# Minibinder replacements against citrate lyase holo-[acyl-carrier protein] synthase

The target was citrate lyase holo-[acyl-carrier protein] synthase from Eubacteriales.

Target sequence: MNSFMNSEKMKLLEEILKGKEERVELQKKLIYKYNKTLVSFSLNIPGLYKVKNKYLIIFNAGIEALIKEAKKQKLEILDIKENITKAGFDGFLVVNADAYTVKKMTIFIEENHSLGRLFDLDVFDNNFNQISRTKFGVGKRKCLICDNEANVCRRESNHLLEEVLNKINILINEYII

Starting binder: MSEEQKDLLELYEEILKRIEEVRERAESSKNKLYKRWYKKLAKMYEDFAEDIKKAIKAGDIEILIEHLPYPDYEN

This is the structural model for those sequences.
Amino acid sequence: MNSFMNSEKMKLLEEILKGKEERVELQKKLIYKYNKTLVSFSLNIPGLYKVKNKYLIIFNAGIEALIKEAKKQKLEILDIKENITKAGFDGFLVVNADAYTVKKMTIFIEENHSLGRLFDLDVFDNNFNQISRTKFGVGKRKCLICDNEANVCRRESNHLLEEVLNKINILINEYII
Amino acid sequence: MSEEQKDLLELYEEILKRIEEVRERAESSKNKLYKRWYKKLAKMYEDFAEDIKKAIKAGDIEILIEHLPYPDYEN
Repeated sequence: MNSFMNSEKMKLLEEILKGKEERVELQKKLIYKYNKTLVSFSLNIPGLYKVKNKYLIIFNAGIEALIKEAKKQKLEILDIKENITKAGFDGFLVVNADAYTVKKMTIFIEENHSLGRLFDLDVFDNNFNQISRTKFGVGKRKCLICDNEANVCRRESNHLLEEVLNKINILINEYII
Repeated sequence: MSEEQKDLLELYEEILKRIEEVRERAESSKNKLYKRWYKKLAKMYEDFAEDIKKAIKAGDIEILIEHLPYPDYEN
């Protein structure tokens, strides 16, 4: 592999890191500004190339699902912010409701939406404590490809990047149809 | 060591320095919200460093980047 290709991948990796820093900074800013529950939404998209038109479809579906479910449950949304970096599409919803109530909503979306396995819906209370799925008696997030917990497959690199990207494409195509 | 592995190692070492800096800021912070924020930032760097270490072992940065956007498995 020539040094130009390695340098470009390294630059993109550093830009992904910068995007992750922006996400954490926005989480802080919004929690500080509103002193309320925050939903931090990102996509489970592997690889270096996280900003594509097809991934915007997933992101818009997740934002729509959050708004629809919050409305159904009569939870007041105080602000919606979006940010696009090399780390992908980020959404932020400030919700005027108890953090545990909001976390139950996000788990429901992740478990029941056809694209829900591609959603990463993190919930923080007004003190920046992240609310865990395991506190609600639900299992940890599952691997996209197999029945293992996602962390196991991440830690052990059980699946090829191409295999994961192909599964994502299948899920998107099924959603559009 | 390949050129890619040398570049990854340099990034890994830089991230380790950032982790120490952020941990020091967390320790010295008097504001509870900022203290938790620094701890969250340190955790993000720690997770990124672990993925870089896997990339060094595998010799291919694309394989390990697939895991960076995954949430905390407990959340």

All structures and effects on binding described here were computed predictions, not measurements.

## Phenylalanine 48 to valine, asparagine 75 to aspartate

This candidate was predicted to bind far worse than its parent, the starting binder, which was kept. In the binder's second helix, Phe48 had covered target Leu13, Leu17 and Lys20, whereas the smaller valine reached only Leu17. At the binder's tail, Asp75 lost backbone hydrogen bonds to target Lys103 and Arg133. Shrinking the hydrophobic contact probably mattered, though neither replacement was tried alone.

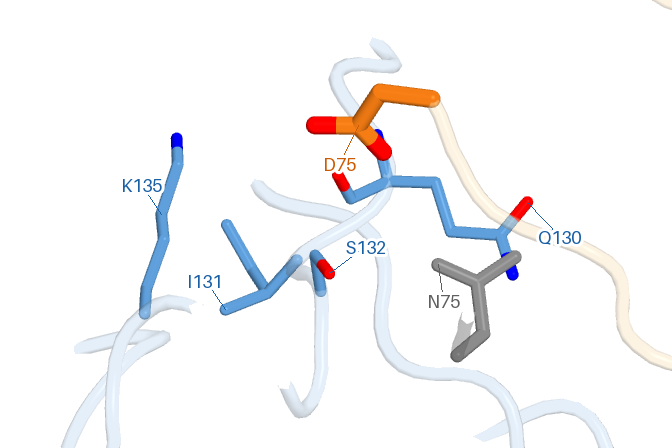
Asparagine 75 to aspartate near target Gln130 and Ser132, with the old binder overlaid on the new pose (old side chain gray, new orange, target blue). Only one of the repeated predictions is pictured each time, with dashes for its possible hydrogen bonds; the text follows the consensus of the predictions, so the two can differ.

## Tyrosine 45 to tryptophan, isoleucine 61 to phenylalanine

These replacements were predicted to weaken binding greatly and were dropped. Trp45 in the second helix still lay against target Leu17 and Glu21, but lacked the tyrosine's hydrogen bond to Glu21. In the binder's loop, Ile61 had touched target Lys9 and Leu48, while phenylalanine found no stable contact. Either loss could have contributed.

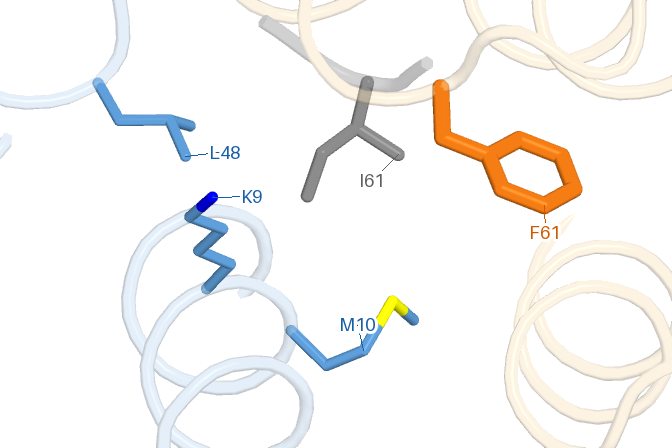
Isoleucine 61 to phenylalanine, with target Lys9, Met10 and Leu48.

## Leucine 33 to histidine, lysine 40 to arginine

The candidate came out behind in the prediction, so the parent stayed. In the second helix, His33 kept target Tyr32 but traded Phe128 for Asn127. Arg40 preserved the positive charge, yet lost the lysine's contact with target Val24 and hydrogen bond to Gln130, suggesting that charge alone was insufficient there.

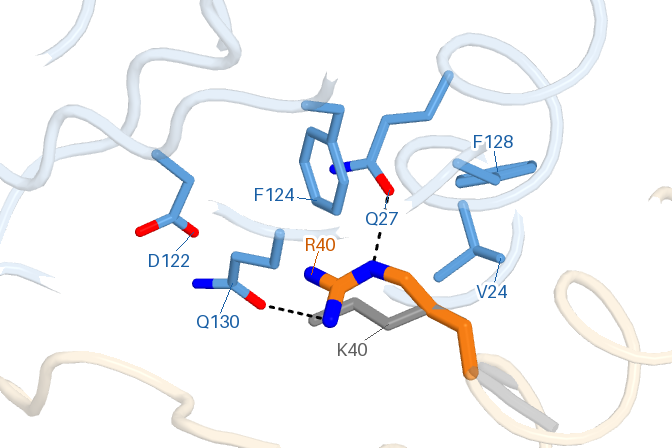
Lysine 40 to arginine, with target Val24, Phe124, Phe128 and Gln130.

## Histidine 67 to tyrosine, asparagine 75 to glutamine

Predicted binding was about the same, and the parent was retained. Tyr67 in the loop rested against target Arg154, which histidine had only grazed. Gln75 had no lasting contact, so the tail's hydrogen bonds seemed dispensable, unless gains elsewhere offset them.

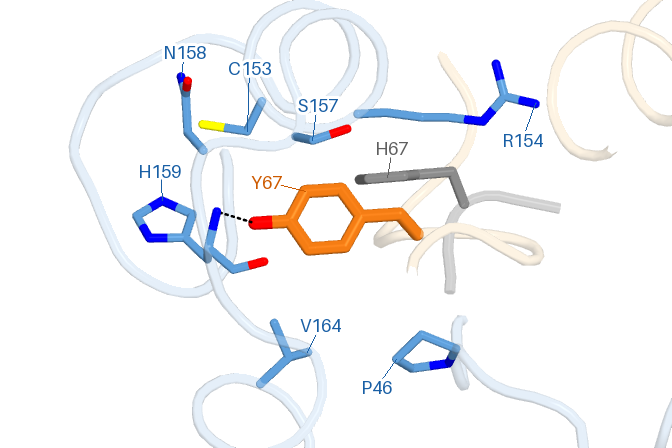
Histidine 67 to tyrosine, with target Arg154, Ser157 and His159.

## Tyrosine 73 to arginine, asparagine 75 to serine

This pair came out level in the prediction and was not adopted. Binder Arg73 exchanged the tyrosine's contacts with target Lys140 and Asn151 for salt bridges to Asp120 and Asp122. Meanwhile, binder residues 74 and 75 lost their backbone hydrogen bonds, perhaps cancelling any benefit from the paired charges.

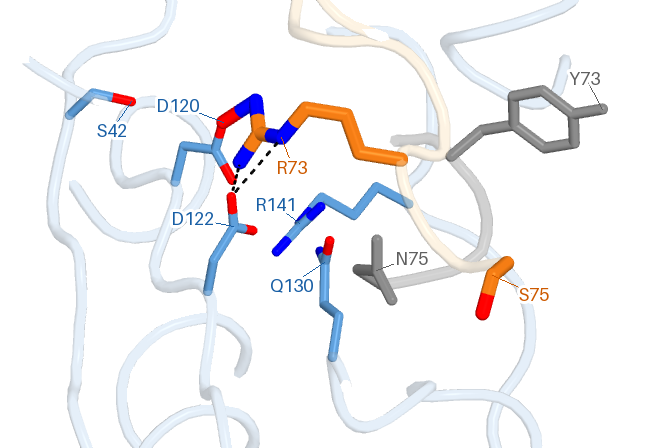
Tyrosine 73 to arginine and asparagine 75 to serine, with target Asp120, Asp122 and Gln130, and the old binder overlaid on the new pose.

## Leucine 33 to arginine, glutamate 74 to aspartate

The prediction showed little change, leaving the parent in place. Binder Arg33 gave up target Phe128 but touched Tyr32 and Asn127 and hydrogen-bonded to the backbone of Asn126. Binder Asp74 kept its bonds to target Ser132 and Arg133, as suited interactions made through its backbone.

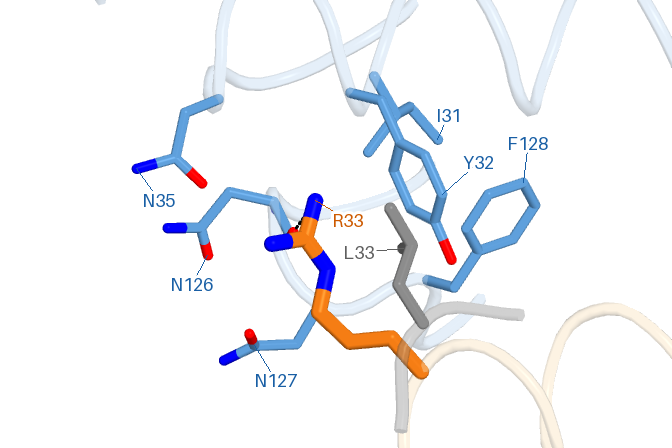
Leucine 33 to arginine, with target Tyr32, Asn126, Asn127 and Phe128.

## Leucine 8 to threonine, arginine 36 to tyrosine

The candidate was predicted to bind much worse and was discarded. In the parent, Leu8 of the first helix had met target Met10, and Arg36 of the second had touched Phe128 and hydrogen-bonded to the backbone of Asn127. The new complex could not be placed reliably, so its contacts offered no explanation.

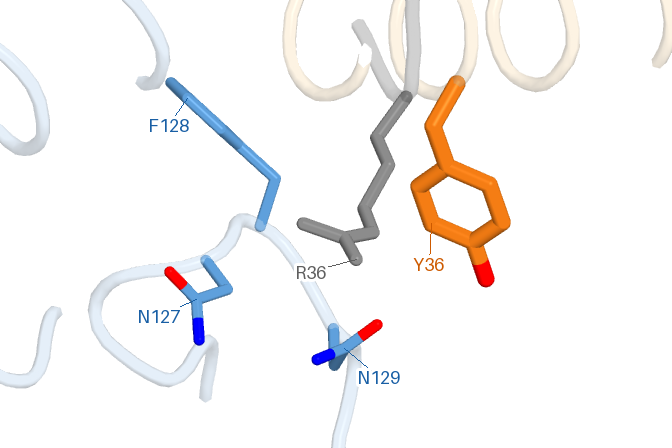
Arginine 36 to tyrosine, with target Asn127, Phe128 and Asn129.

## Phenylalanine 48 to tryptophan, aspartate 72 to asparagine

This candidate fell far behind in the prediction and was set aside. Binder Trp48 kept the phenylalanine's partners and added target Ile16, but neighboring binder Met44 and Ile52 lost target Leu17 and Leu13, respectively. Position 72 in the loop had little contact either way. Together with the valine result, this suggested that position 48 favored a side chain of phenylalanine's size.

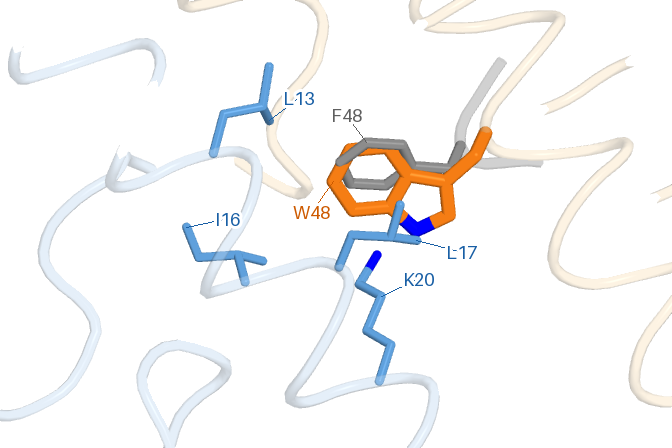
Phenylalanine 48 to tryptophan, with target Leu13, Ile16, Leu17 and Lys20.

## Leucine 11 to methionine, isoleucine 15 to valine

These first-helix replacements left predicted binding essentially unchanged and were not kept. Met11 preserved contacts with target Met10, Leu13 and Glu14, while the shorter Val15 only brushed Leu17. This stretch appeared to tolerate modest hydrophobic changes.

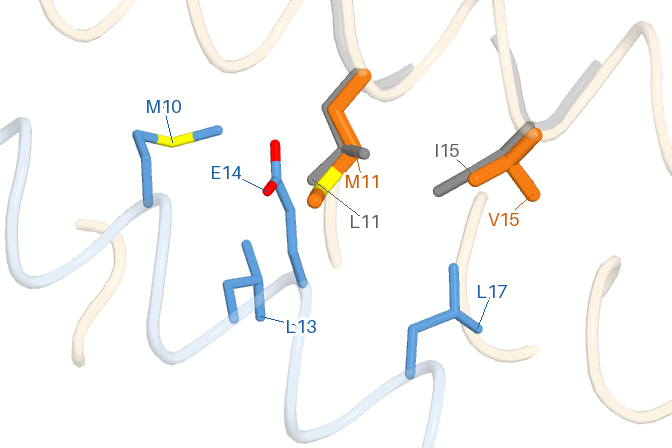
Leucine 11 to methionine and isoleucine 15 to valine, with target Met10, Leu13, Glu14 and Leu17.

## Tryptophan 37 to phenylalanine, isoleucine 65 to aspartate

The candidate was predicted to bind better and became the parent. In the second helix, Phe37 lost the tryptophan's hydrogen bond to the backbone of target Val24, but still touched Val24, Lys28 and Phe128 and added Glu25. In the loop, Asp65 left target Leu13, which binder Leu64 now covered, and formed a backbone hydrogen bond with Gly47. Its negative charge plausibly suited nearby target Lys50, although the credit could not be divided between the replacements.

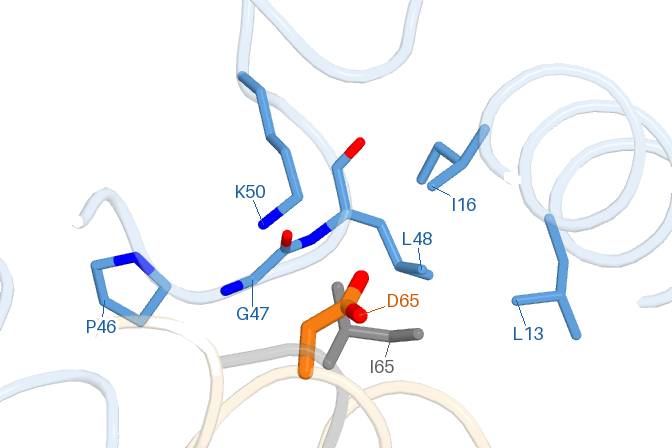
Isoleucine 65 to aspartate, with target Leu13, Gly47 and Lys50.

## Aspartate 7 to alanine, leucine 41 to phenylalanine

These replacements were predicted to weaken binding, and neither was kept. Ala7 in the first helix still touched target Met10. Phe41 in the second helix spread from target Val24 onto Glu21 and Glu25, acidic neighbors that may have offered little to a hydrophobic ring. Binder Asp65 and Glu74 also lost their backbone hydrogen bonds.

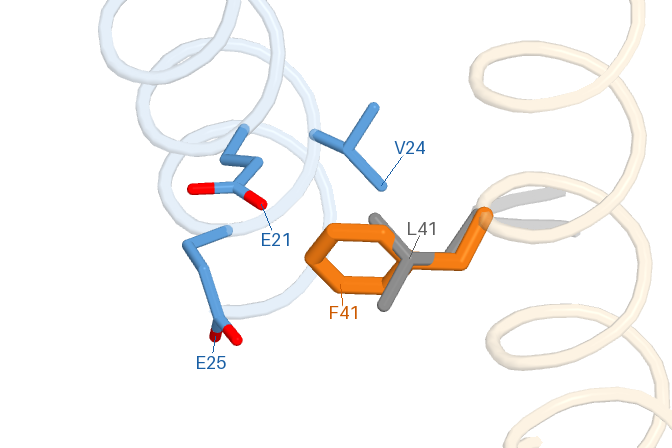
Leucine 41 to phenylalanine, with target Glu21, Val24 and Glu25.

## Aspartate 7 to tryptophan, phenylalanine 37 to arginine

The candidate was predicted to bind far worse, and the parent stood. No dependable pose emerged. Arginine at binder position 37 may have been a poor substitute for a ring against target Val24 and Phe128, especially beside the positive Lys28. Added bulk at binder position 7, next to target Met10, was another possible cause.

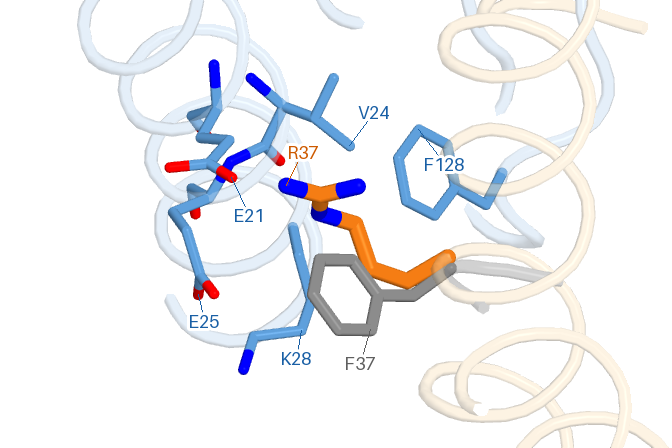
Phenylalanine 37 to arginine, overlaid on the parent's pose, with target Val24, Lys28 and Phe128.

## Leucine 41 to methionine, leucine 64 to arginine

This pair came out behind in the prediction and was dropped. Binder Met41 kept target Val24 and added Glu21, but Arg64 lost the leucine's hold on target Leu13. The pose shifted, breaking the salt bridge from binder Glu62 to target Lys9 and the bond from binder Asp65 to target Gly47. Putting a charge at a hydrophobic contact may have unsettled the loop.

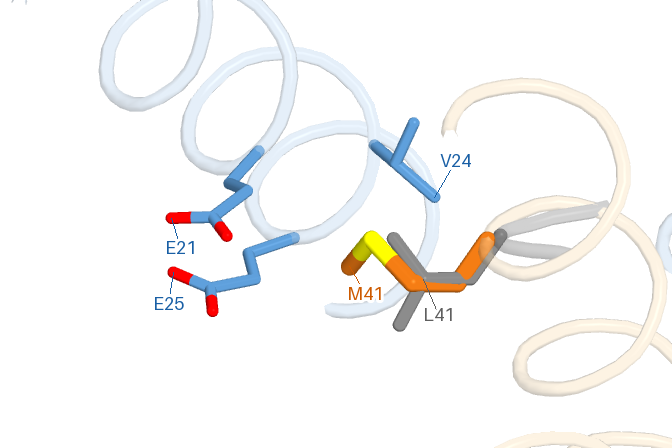
Leucine 41 to methionine, with target Glu21, Val24 and Glu25.

## Arginine 36 to tryptophan, proline 71 to glutamine

Predicted binding held about steady, so the parent remained. Binder Trp36 traded hydrogen bonds to target Asn127 and Asn129 for one to the Phe128 backbone, and lay against Gln27, Lys28, Ile31 and Phe124. Gln71 in the loop lost the proline's contacts with target Asn44, Asp120 and Arg141. Position 36 could apparently accommodate a ring, which cast suspicion on Thr8 in the earlier Tyr36 candidate.

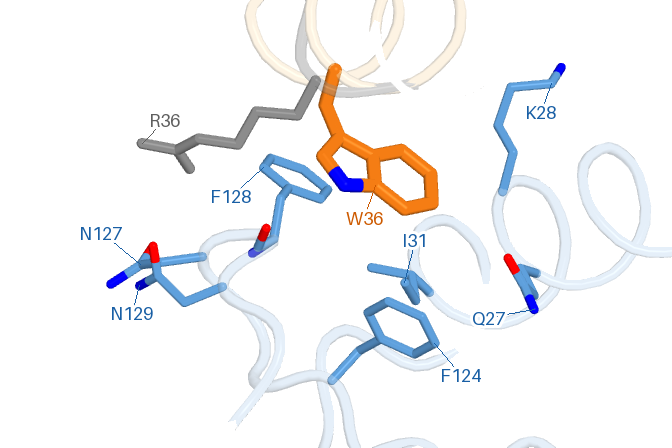
Arginine 36 to tryptophan, with target Gln27, Ile31, Phe124 and Phe128.

## Leucine 68 to phenylalanine, aspartate 72 to glutamate

The candidate was predicted to bind about equally well and was not carried forward. Both loop positions had been only loosely engaged. Phe68 now met target Leu13 and Leu48 and made a backbone hydrogen bond with Gly47, while Glu72 formed a salt bridge with Arg154. Contacts lost by binder Ile61 and Glu74 may have offset these gains.

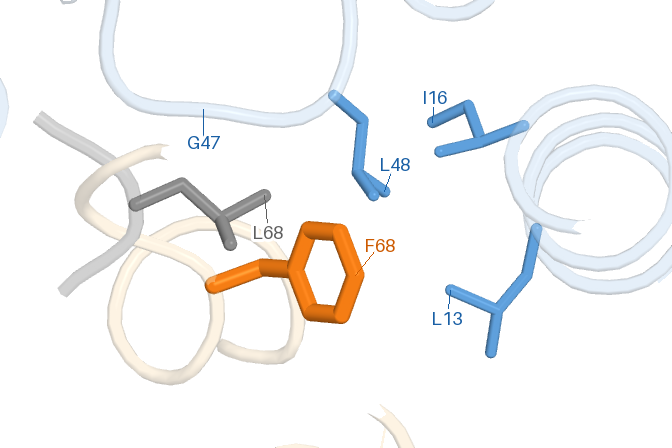
Leucine 68 to phenylalanine, with target Leu13, Gly47 and Leu48, and the old binder overlaid on the new pose.

## Glutamate 4 to leucine, glutamate 66 to leucine

These replacements were predicted to strengthen binding, giving a new parent. Leu4 in the first helix kept target Asn6 and added Met10. In the loop, Glu66 had only skimmed the target, whereas leucine settled against Leu161. Each put a nonpolar side chain against a nonpolar partner, a likely source of the gain, though their separate effects were unknown.

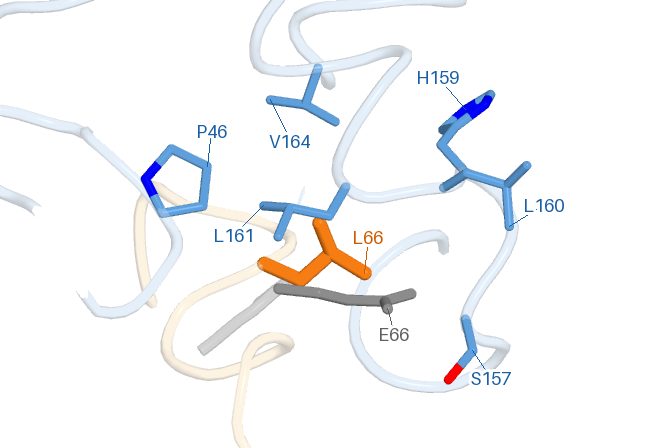
Glutamate 66 to leucine, with target Pro46, His159 and Leu161.

## Leucine 68 to proline, proline 69 to glycine

This candidate came out even in the prediction, and the parent was kept. Binder Pro68 loosened the leucine's contact with target Asn44, and position 69 stayed marginal. This part of the loop seemed to contribute little.

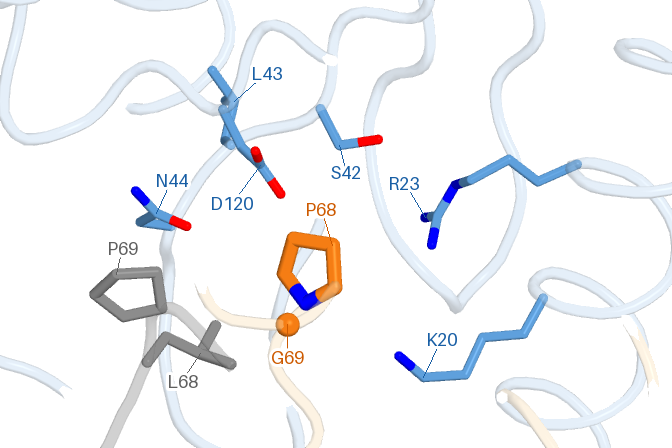
Leucine 68 to proline and proline 69 to glycine, with target Asn44 and Asp120, and the old binder overlaid on the new pose.

## The resulting design

The best design carried glutamate 4 to leucine, tryptophan 37 to phenylalanine, isoleucine 65 to aspartate and glutamate 66 to leucine. It was predicted to bind better than the starting binder, with a confidently modelled interface in which its Asp65 formed salt bridges to target Lys20 and Lys50.

Final binder: MSELQKDLLELYEEILKRIEEVRERAESSKNKLYKRFYKKLAKMYEDFAEDIKKAIKAGDIEILDLHLPYPDYEN

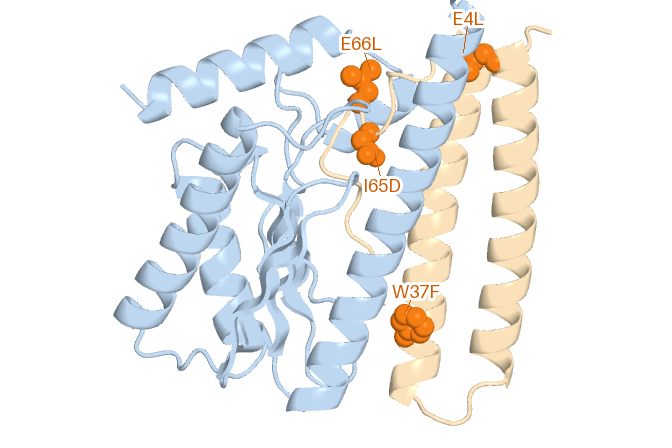
The final complex, with the target pale blue, the binder pale orange and the replaced side chains as orange spheres.

## What the predictions favored

The predictions favored hydrophobic cover along target Met10, Leu13, Leu17 and Val24. Binder Leu4, Leu8 and Leu11 met Met10, binder Phe48 spanned Leu13 and Leu17, and binder Phe37 and Leu41 covered Val24. In the loop, they favored aliphatic residues at 61, 64 and 66, the last facing target Leu161. The favored polar partners were binder Tyr45 for target Glu21, binder Lys40 for target Gln130, and binder Asp65 for target Lys20 and Lys50.

Since replacements came in pairs, the warnings were inferences: avoid resizing binder Phe48, enlarging Tyr45 or Ile61, replacing Leu41 with phenylalanine or methionine, making Leu8 polar, or putting arginine at 37, 40 or 64. Changes from binder position 67 onward brought no clear predicted gain, even when they added salt bridges.